# Nanobody mutations against a bacterial glutaredoxin family protein

Target, a bacterial glutaredoxin family protein: MLMLTLTLFHTDGCHLCEQAWALVEQAGLAGRTRRCDILDDADWLEAYRVRIPVVRDEAGRELGWPFTLAELQAWLAARE

Starting nanobody (both chains are numbered sequentially): EVQLVESGGGLVQAGGSLRLSCVASGITLDDNNHAWYRQPPGNERDWVATIIGRLIFYADSVKGRFTVSRDNAKNTLYLQMNSLEPEDTATYYCWDQAHRIWGQGTLVTVSS

Backbone model:
Amino acid sequence: MLMLTLTLFHTDGCHLCEQAWALVEQAGLAGRTRRCDILDDADWLEAYRVRIPVVRDEAGRELGWPFTLAELQAWLAARE
Amino acid sequence: EVQLVESGGGLVQAGGSLRLSCVASGITLDDNNHAWYRQPPGNERDWVATIIGRLIFYADSVKGRFTVSRDNAKNTLYLQMNSLEPEDTATYYCWDQAHRIWGQGTLVTVSS
Repeated sequence: MLMLTLTLFHTDGCHLCEQAWALVEQAGLAGRTRRCDILDDADWLEAYRVRIPVVRDEAGRELGWPFTLAELQAWLAARE
Repeated sequence: EVQLVESGGGLVQAGGSLRLSCVASGITLDDNNHAWYRQPPGNERDWVATIIGRLIFYADSVKGRFTVSRDNAKNTLYLQMNSLEPEDTATYYCWDQAHRIWGQGTLVTVSS
């Protein structure tokens, strides 16, 4: 249960979400990041429809667009 | 420099229509997520609609009456407002998510 697990909240057709996923891949995190389409869950849609893409860790910390690769990496490093 | 400039507000009778424009400069609209918000007099800004790529989401209060569209040649986002009600009276703003900037707003007043 100490594995890093990230969630990318997204939806198909979201160009910024594709950019965020590319940064997740560049960071080497693709294998540890689940993509959740906000259209699949009413609570996700309400929470994120004006905010996607959003990366969330298992502790509930969120990183919202815009962010760079460096900002993603720094956000991850801030974990304890 | 990234700028958003709203226009098209004015006074209209209930049941009427207006089309608002949001002209973007320094960015291309079809590469970004945008939203319309409105601020009724004496109240907080309320979300109206969001455009994400091809997808458009509307607040329940405006669904079926308001339509967002984009003209890429003019780099302009539109808000077509039909069947206007006095409750729609507000300053309308467009929002650019990638740069976290607002336009200056355009006032819409709906009289009964």

All structures and binding effects here are predicted by computation, not measured in a laboratory.

## F57Y and A98V

Q: Is the F57Y/A98V mutant predicted to bind more tightly than the template, meaning the best design so far?

A: No, less tightly, so the starting nanobody stays. In CDR2, F57 rests against the target's helical residues L39 and L45, while A98 in CDR3 grazes target W65 and P66. A hydroxyl may suit those leucines poorly, but the mutant has no reliable docked structure, so neither mutation can be singled out.

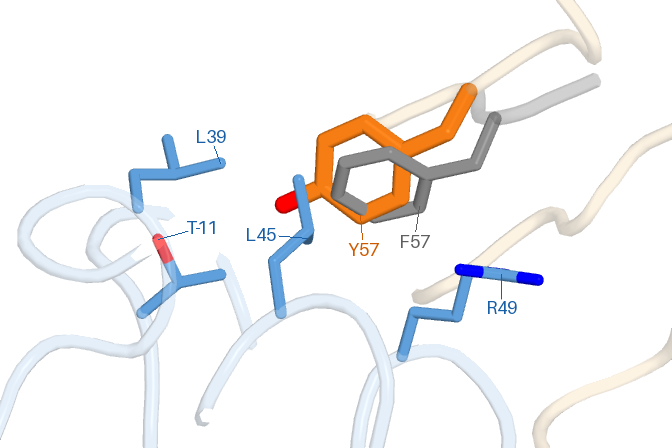
F57Y near target T11, L39, L45 and R49, with the old side chain gray, the new one orange and target residues blue. The close-ups each come from a single predicted structure, whose polar contacts are dashed; only those that persist from model to model count as bonds in the text.

## N33L and F57I

Q: Would ordering N33L/F57I give a better predicted binder?

A: Yes, a better one, which becomes the template. In CDR1, N33 touches target L16 and hydrogen-bonds to the backbone of target I52. Leucine instead lies against target V50, a hydrophobic pairing that plausibly helps. I57 only skims the leucines that F57 contacts. Elsewhere, binder Y37 replaces W47 against V50, binder T50 bonds to the target's R49 backbone, and binder I52 reaches L16.

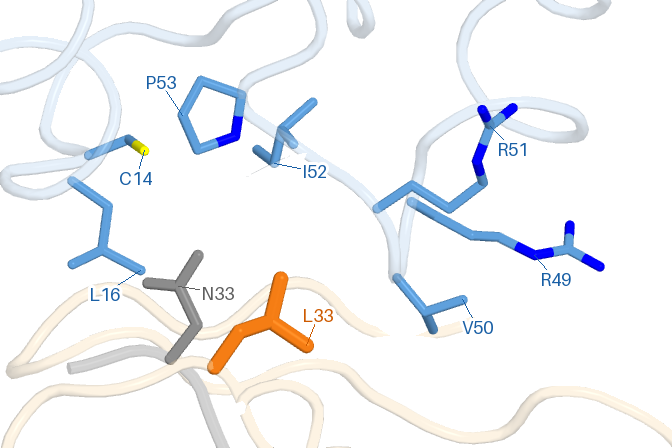
N33L beside target L16, V50 and I52.

## N32G and L55A

Q: True or false: with N32G/L55A, the nanobody is predicted to bind less well than the template.

A: False; it binds better in the model, and both mutations are kept. Position 32 in CDR1 still only brushes the target, while A55 in CDR2 preserves leucine's contacts with target loop residues G13 and C14. Smaller residues may let the loops settle closer: binder R54 gains a backbone-to-backbone hydrogen bond with G13, and binder W95 meets target V50.

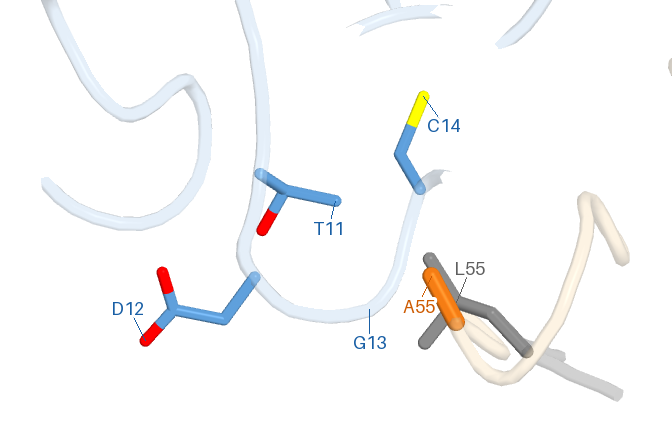
L55A against the target loop from T11 to C14.

## G32Q and R54S

Q: Is G32Q/R54S predicted to bind more tightly than the template?

A: No, far less tightly, and the template stands. Q32 presses on target L16, which glycine hardly reaches. In CDR2, S54 keeps the backbone bond to target G13 and trades arginine's packing for further hydrogen bonding. Binder A55 loses target C14 and W95 loses target V50, so the larger residue at 32 may be shifting the fit.

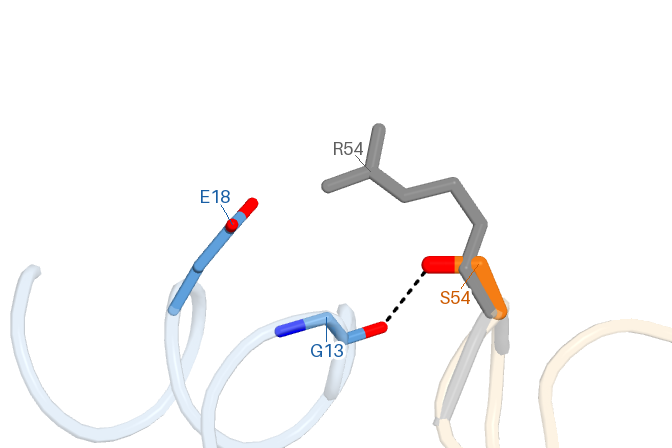
R54S with target G13 and E18.

## I52H and G53P

Q: Would ordering I52H/G53P give a better predicted binder?

A: No, a far worse one, with no dependable placement; the template stays. In CDR2, binder I52 sits on target C14 and L16, and the G53 backbone hydrogen-bonds to target H15. Histidine is more polar than isoleucine, while proline restricts the backbone and lacks an amide hydrogen. Either could spoil this fit.

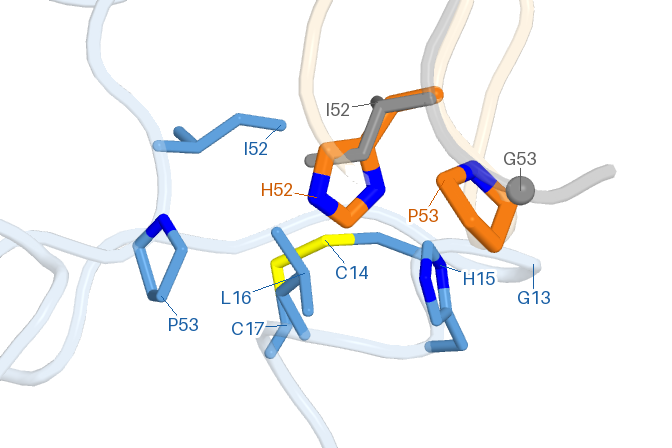
I52H and G53P laid onto the template's pose, near target C14, H15 and L16.

## R54K and A55Y

Q: True or false: R54K/A55Y is predicted to bind less well than the template.

A: True, far less well, so it is dropped. Lysine keeps arginine's charge beside target G13, but tyrosine puts a large ring where alanine meets G13 and C14. Crowding is plausible, though the model finds no convincing complex to confirm it.

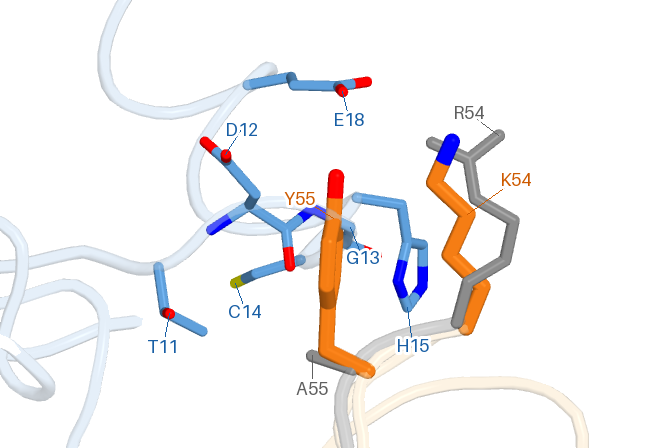
R54K and A55Y laid onto the template's pose, beside target T11 to H15.

## G32N and R54K

Q: Is G32N/R54K predicted to bind more tightly than the template?

A: No, far less tightly, and the template is unchanged. K54 reproduces arginine's bonding and packing with target G13, and the restored N32 brushes target L16 much as glycine does. The contacts do not explain the loss, although adding bulk at 32 again accompanies a drop.

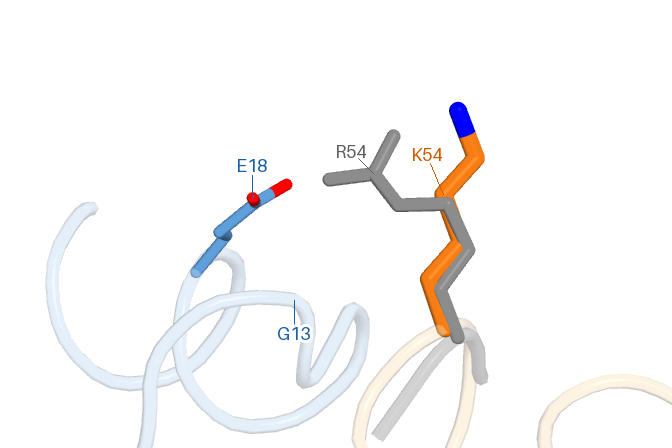
R54K near target G13 and E18.

## R54G and A55V

Q: Would ordering R54G/A55V give a better predicted binder?

A: No, a far worse one, which is set aside. G54 loses arginine's backbone bond and scarcely reaches target G13. V55 contacts target T11 and G13 instead of G13 and C14. Glycine's flexibility or valine's branching may unseat CDR2, and new contacts with target R51 and I52 apparently fail to compensate.

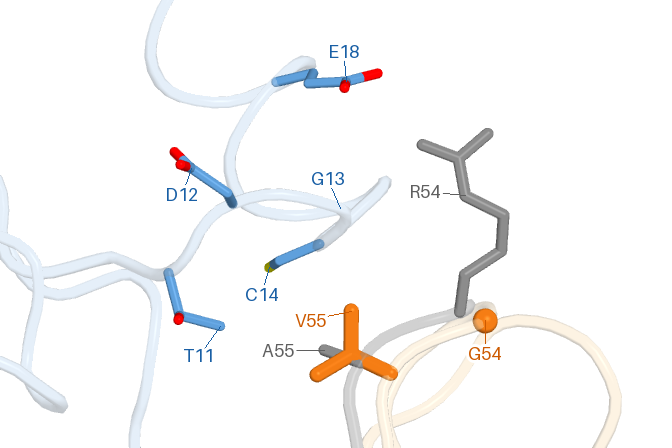
R54G and A55V beside target T11, G13 and C14.

## T50L and A55E

Q: True or false: T50L/A55E is predicted to bind less well than the template.

A: True, far less well, so the template remains. Leucine removes the CDR2 hydroxyl available to bond with the target's R49 backbone. Glutamate brings bulk and negative charge to target G13 and C14, next to acidic D12. Both could hurt, but the mutant's placement is too uncertain to tell.

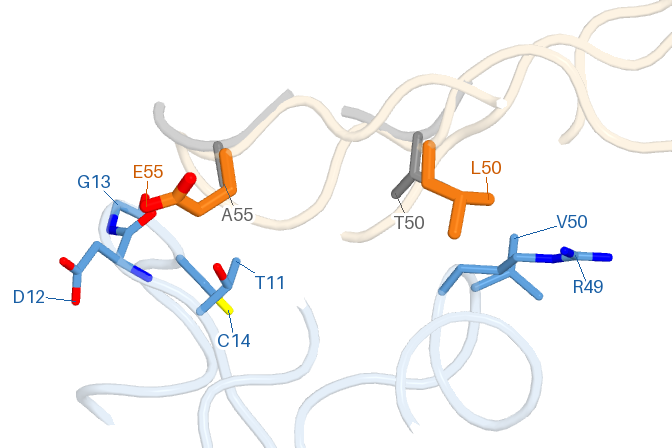
T50L and A55E laid onto the template's pose, near target D12, G13, C14 and R49.

## D30Y and R54Y

Q: Is D30Y/R54Y predicted to bind more tightly than the template?

A: No, about as tightly, so the template is kept. In CDR1, D30 grazes target H15, whereas Y30 packs against it and hydrogen-bonds through its own backbone. Y54 retains the backbone bond to target G13 but loses arginine's packing. These effects may cancel, and a positive charge at 54 seems dispensable.

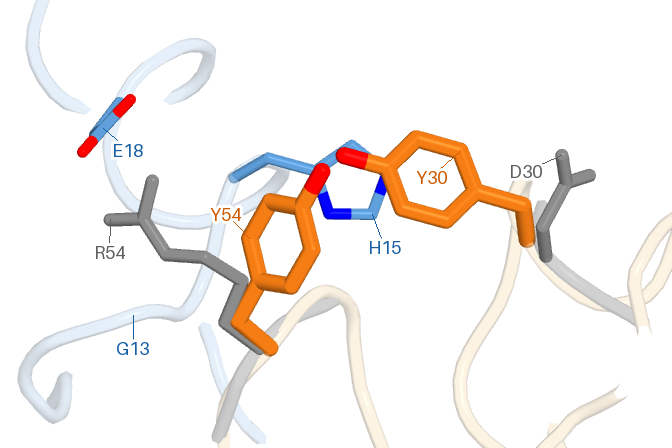
D30Y and R54Y with target G13, H15 and E18.

## Q97R and H99N

Q: Would ordering Q97R/H99N give a better predicted binder?

A: Yes, a better one, and it is the new template. In CDR3, Q97 only skims target V50 and W65, but R97 hydrogen-bonds to the target loop's backbone at V50, R51 and I52. Arginine's long reach and donor-rich tip suit exposed carbonyls. Neither residue at 99 makes lasting contact, so R97 is the likelier contributor, though it is not tested alone.

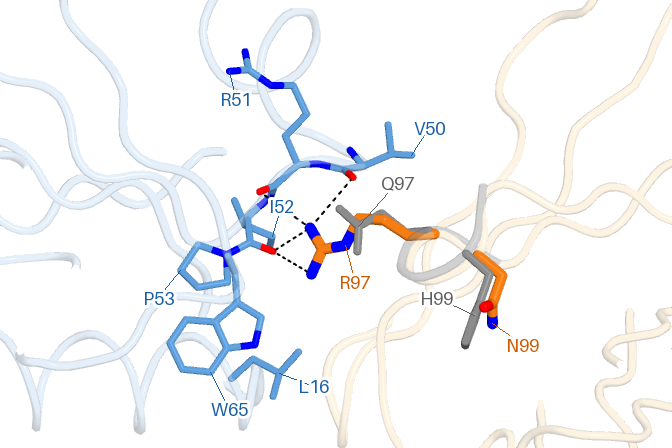
Q97R and H99N near target V50, R51, I52 and W65.

## R54S and R100G

Q: True or false: R54S/R100G is predicted to bind less well than the template.

A: False; it is modelled to bind better, and both mutations carry forward. S54 keeps the backbone bond to target G13 and replaces packing with extra hydrogen bonding, as a small hydroxyl can. Position 100 in CDR3 has no stable contact before or after, though it could affect loop shape. Serine's presence here suggests that G32Q drove the earlier G32Q/R54S loss.

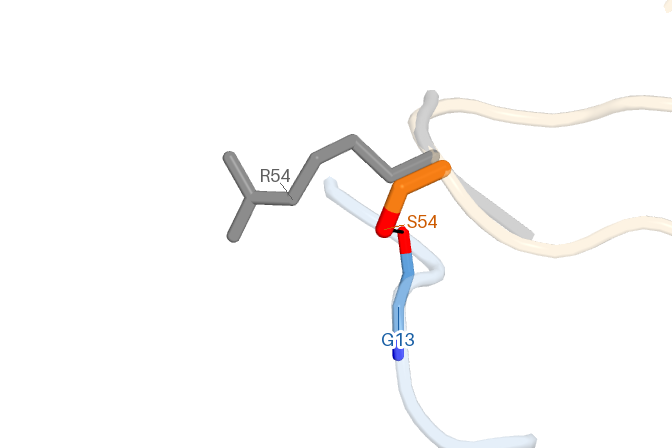
R54S beside target G13.

## G32H and I52Q

Q: Is G32H/I52Q predicted to bind more tightly than the template?

A: No, far less tightly, and it is discarded. The template's G32 backbone now hydrogen-bonds to target H15, whereas H32 makes no lasting contact. Binder Q52 keeps isoleucine's contacts with target C14 and L16 and bonds to the H15 and L16 backbone, but binder G53 loses its bond to H15. The new bonds may not repay those losses and the burial of a polar amide.

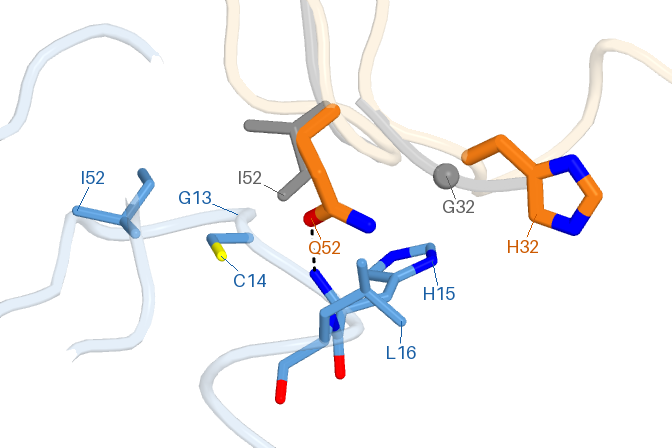
G32H and I52Q around target C14, H15 and L16.

## G32A and I52V

Q: Would ordering G32A/I52V give a better predicted binder?

A: No, a roughly equivalent one, so the template holds. A32 loses glycine's bond to target H15, while binder V52 preserves the packing on target C14 and L16. Binder A55 gains contact with C14 and a backbone bond to target G13. These modest changes, which keep 32 small and 52 hydrophobic, appear tolerable together.

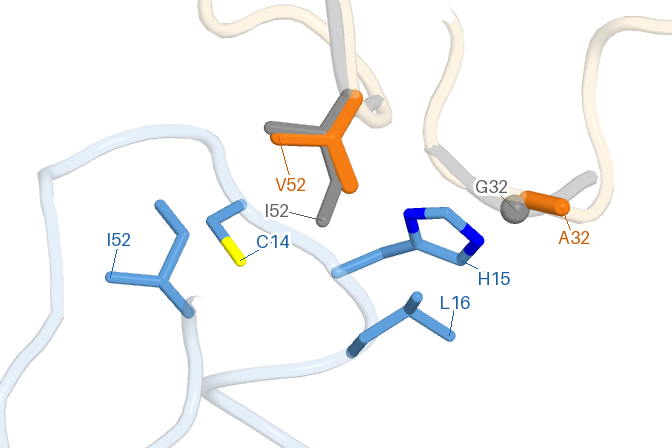
G32A and I52V near target C14, H15 and L16.

## G32K and S54G

Q: True or false: G32K/S54G is predicted to bind less well than the template.

A: True, less well, and neither mutation is kept. K32 only grazes target L16, and both it and binder G53 lose their bonds to target H15. G54 retains the backbone bond to target G13 but lacks serine's additional one. Thinner hydrogen bonding at both sites could explain the decline.

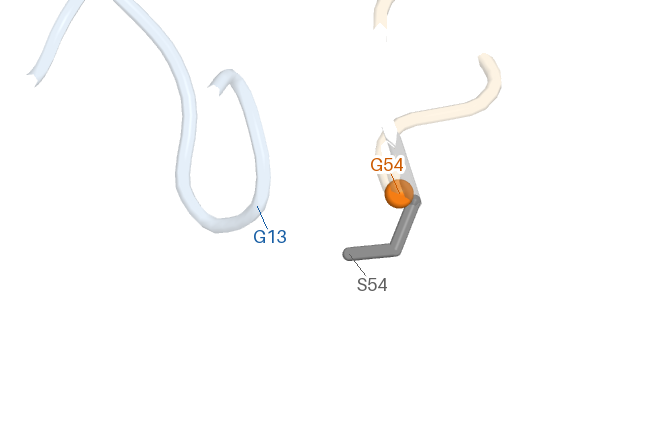
S54G beside target G13.

## I52V and R97E

Q: Is I52V/R97E predicted to bind more tightly than the template?

A: No, far less tightly; the template stays. Glutamate touches target R51 but cannot donate arginine's hydrogen bonds to the target backbone. Binder V52 moves from target L16 toward target T11 and I52, and CDR2 loses its bonds to G13 and H15. Since valine is tolerated alongside G32A, R97E is the likelier cause.

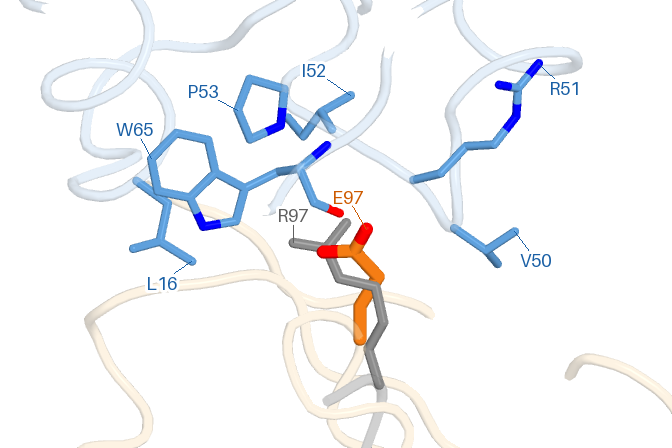
R97E near target V50, R51 and I52.

## A55G and W95A

Q: Would ordering A55G/W95A give a better predicted binder?

A: No, a far worse one, which is not retained. A55 lies against target G13, and W95 in CDR3 covers target V50. Both mutations strip away nonpolar surface, and losing tryptophan could leave a sizeable gap. With no trustworthy docked structure, that remains an inference.

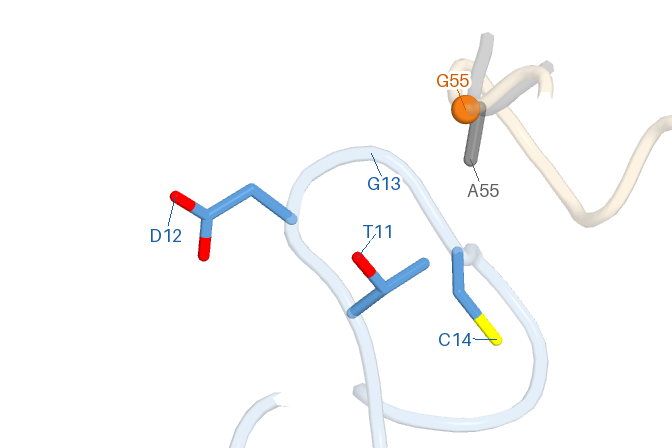
A55G laid onto the template's pose, beside target T11 to C14.

## D30S and L33N

Q: True or false: D30S/L33N is predicted to bind less well than the template.

A: True, far less well, so the template is retained. The S30 backbone bonds to target H15, which aspartate only brushes. N33 exchanges leucine's packing on target V50 for bonds to the target's V50 and I52 backbone. Together with the earlier N33L/F57I gain, this suggests that hydrophobic cover matters more here than added hydrogen bonds.

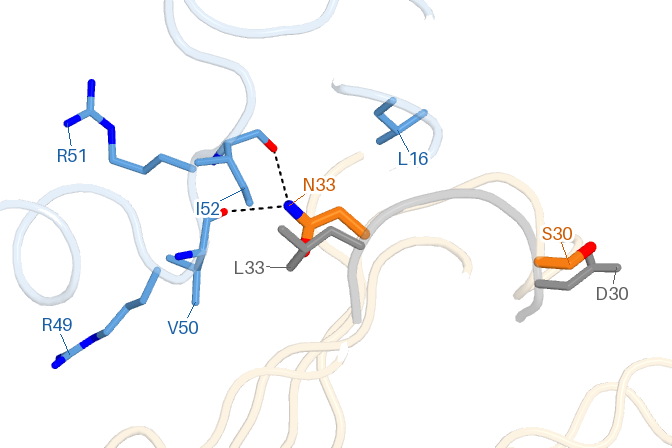
D30S and L33N, shown with target L16, V50 and I52.

## What this target wants

The best design overall carries N32G, N33L, R54S, L55A, F57I, Q97R, H99N and R100G. It is predicted to bind far better than the starting nanobody, with a confidently modelled interface.

Final sequence: EVQLVESGGGLVQAGGSLRLSCVASGITLDDGLHAWYRQPPGNERDWVATIIGSAIIYADSVKGRFTVSRDNAKNTLYLQMNSLEPEDTATYYCWDRANGIWGQGTLVTVSS

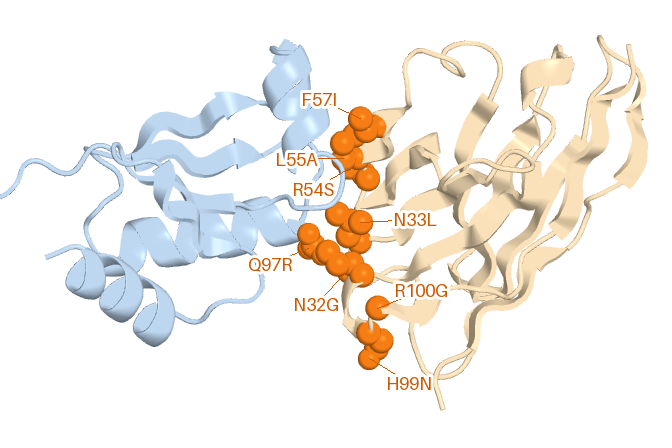
The final complex, with the target pale blue, the binder pale orange and side chains that differ from the start as orange spheres.

Along the target's R49 to I52 loop, the predictions favor hydrophobic cover for V50, from binder L33 and W95, and hydrogen-bond donors for the backbone, from binder T50 and R97. Framework residue W47 rests against target R49.

Around target G13 to L16, they favor a compact fit: glycine or alanine at binder position 32, isoleucine or valine at 52, glycine at 53, serine at 54 and alanine at 55. Binder I57 adds hydrophobic contact with target L39.

Because the mutations come in pairs, individual preferences remain inferences. The predictions argue against large residues at 32, polar ones at 33 or 52, proline at 53, replacing A55, removing the T50 hydroxyl or W95 ring, and an acid at 97. Extra hydrogen bonds alone do not assure a better predicted binder.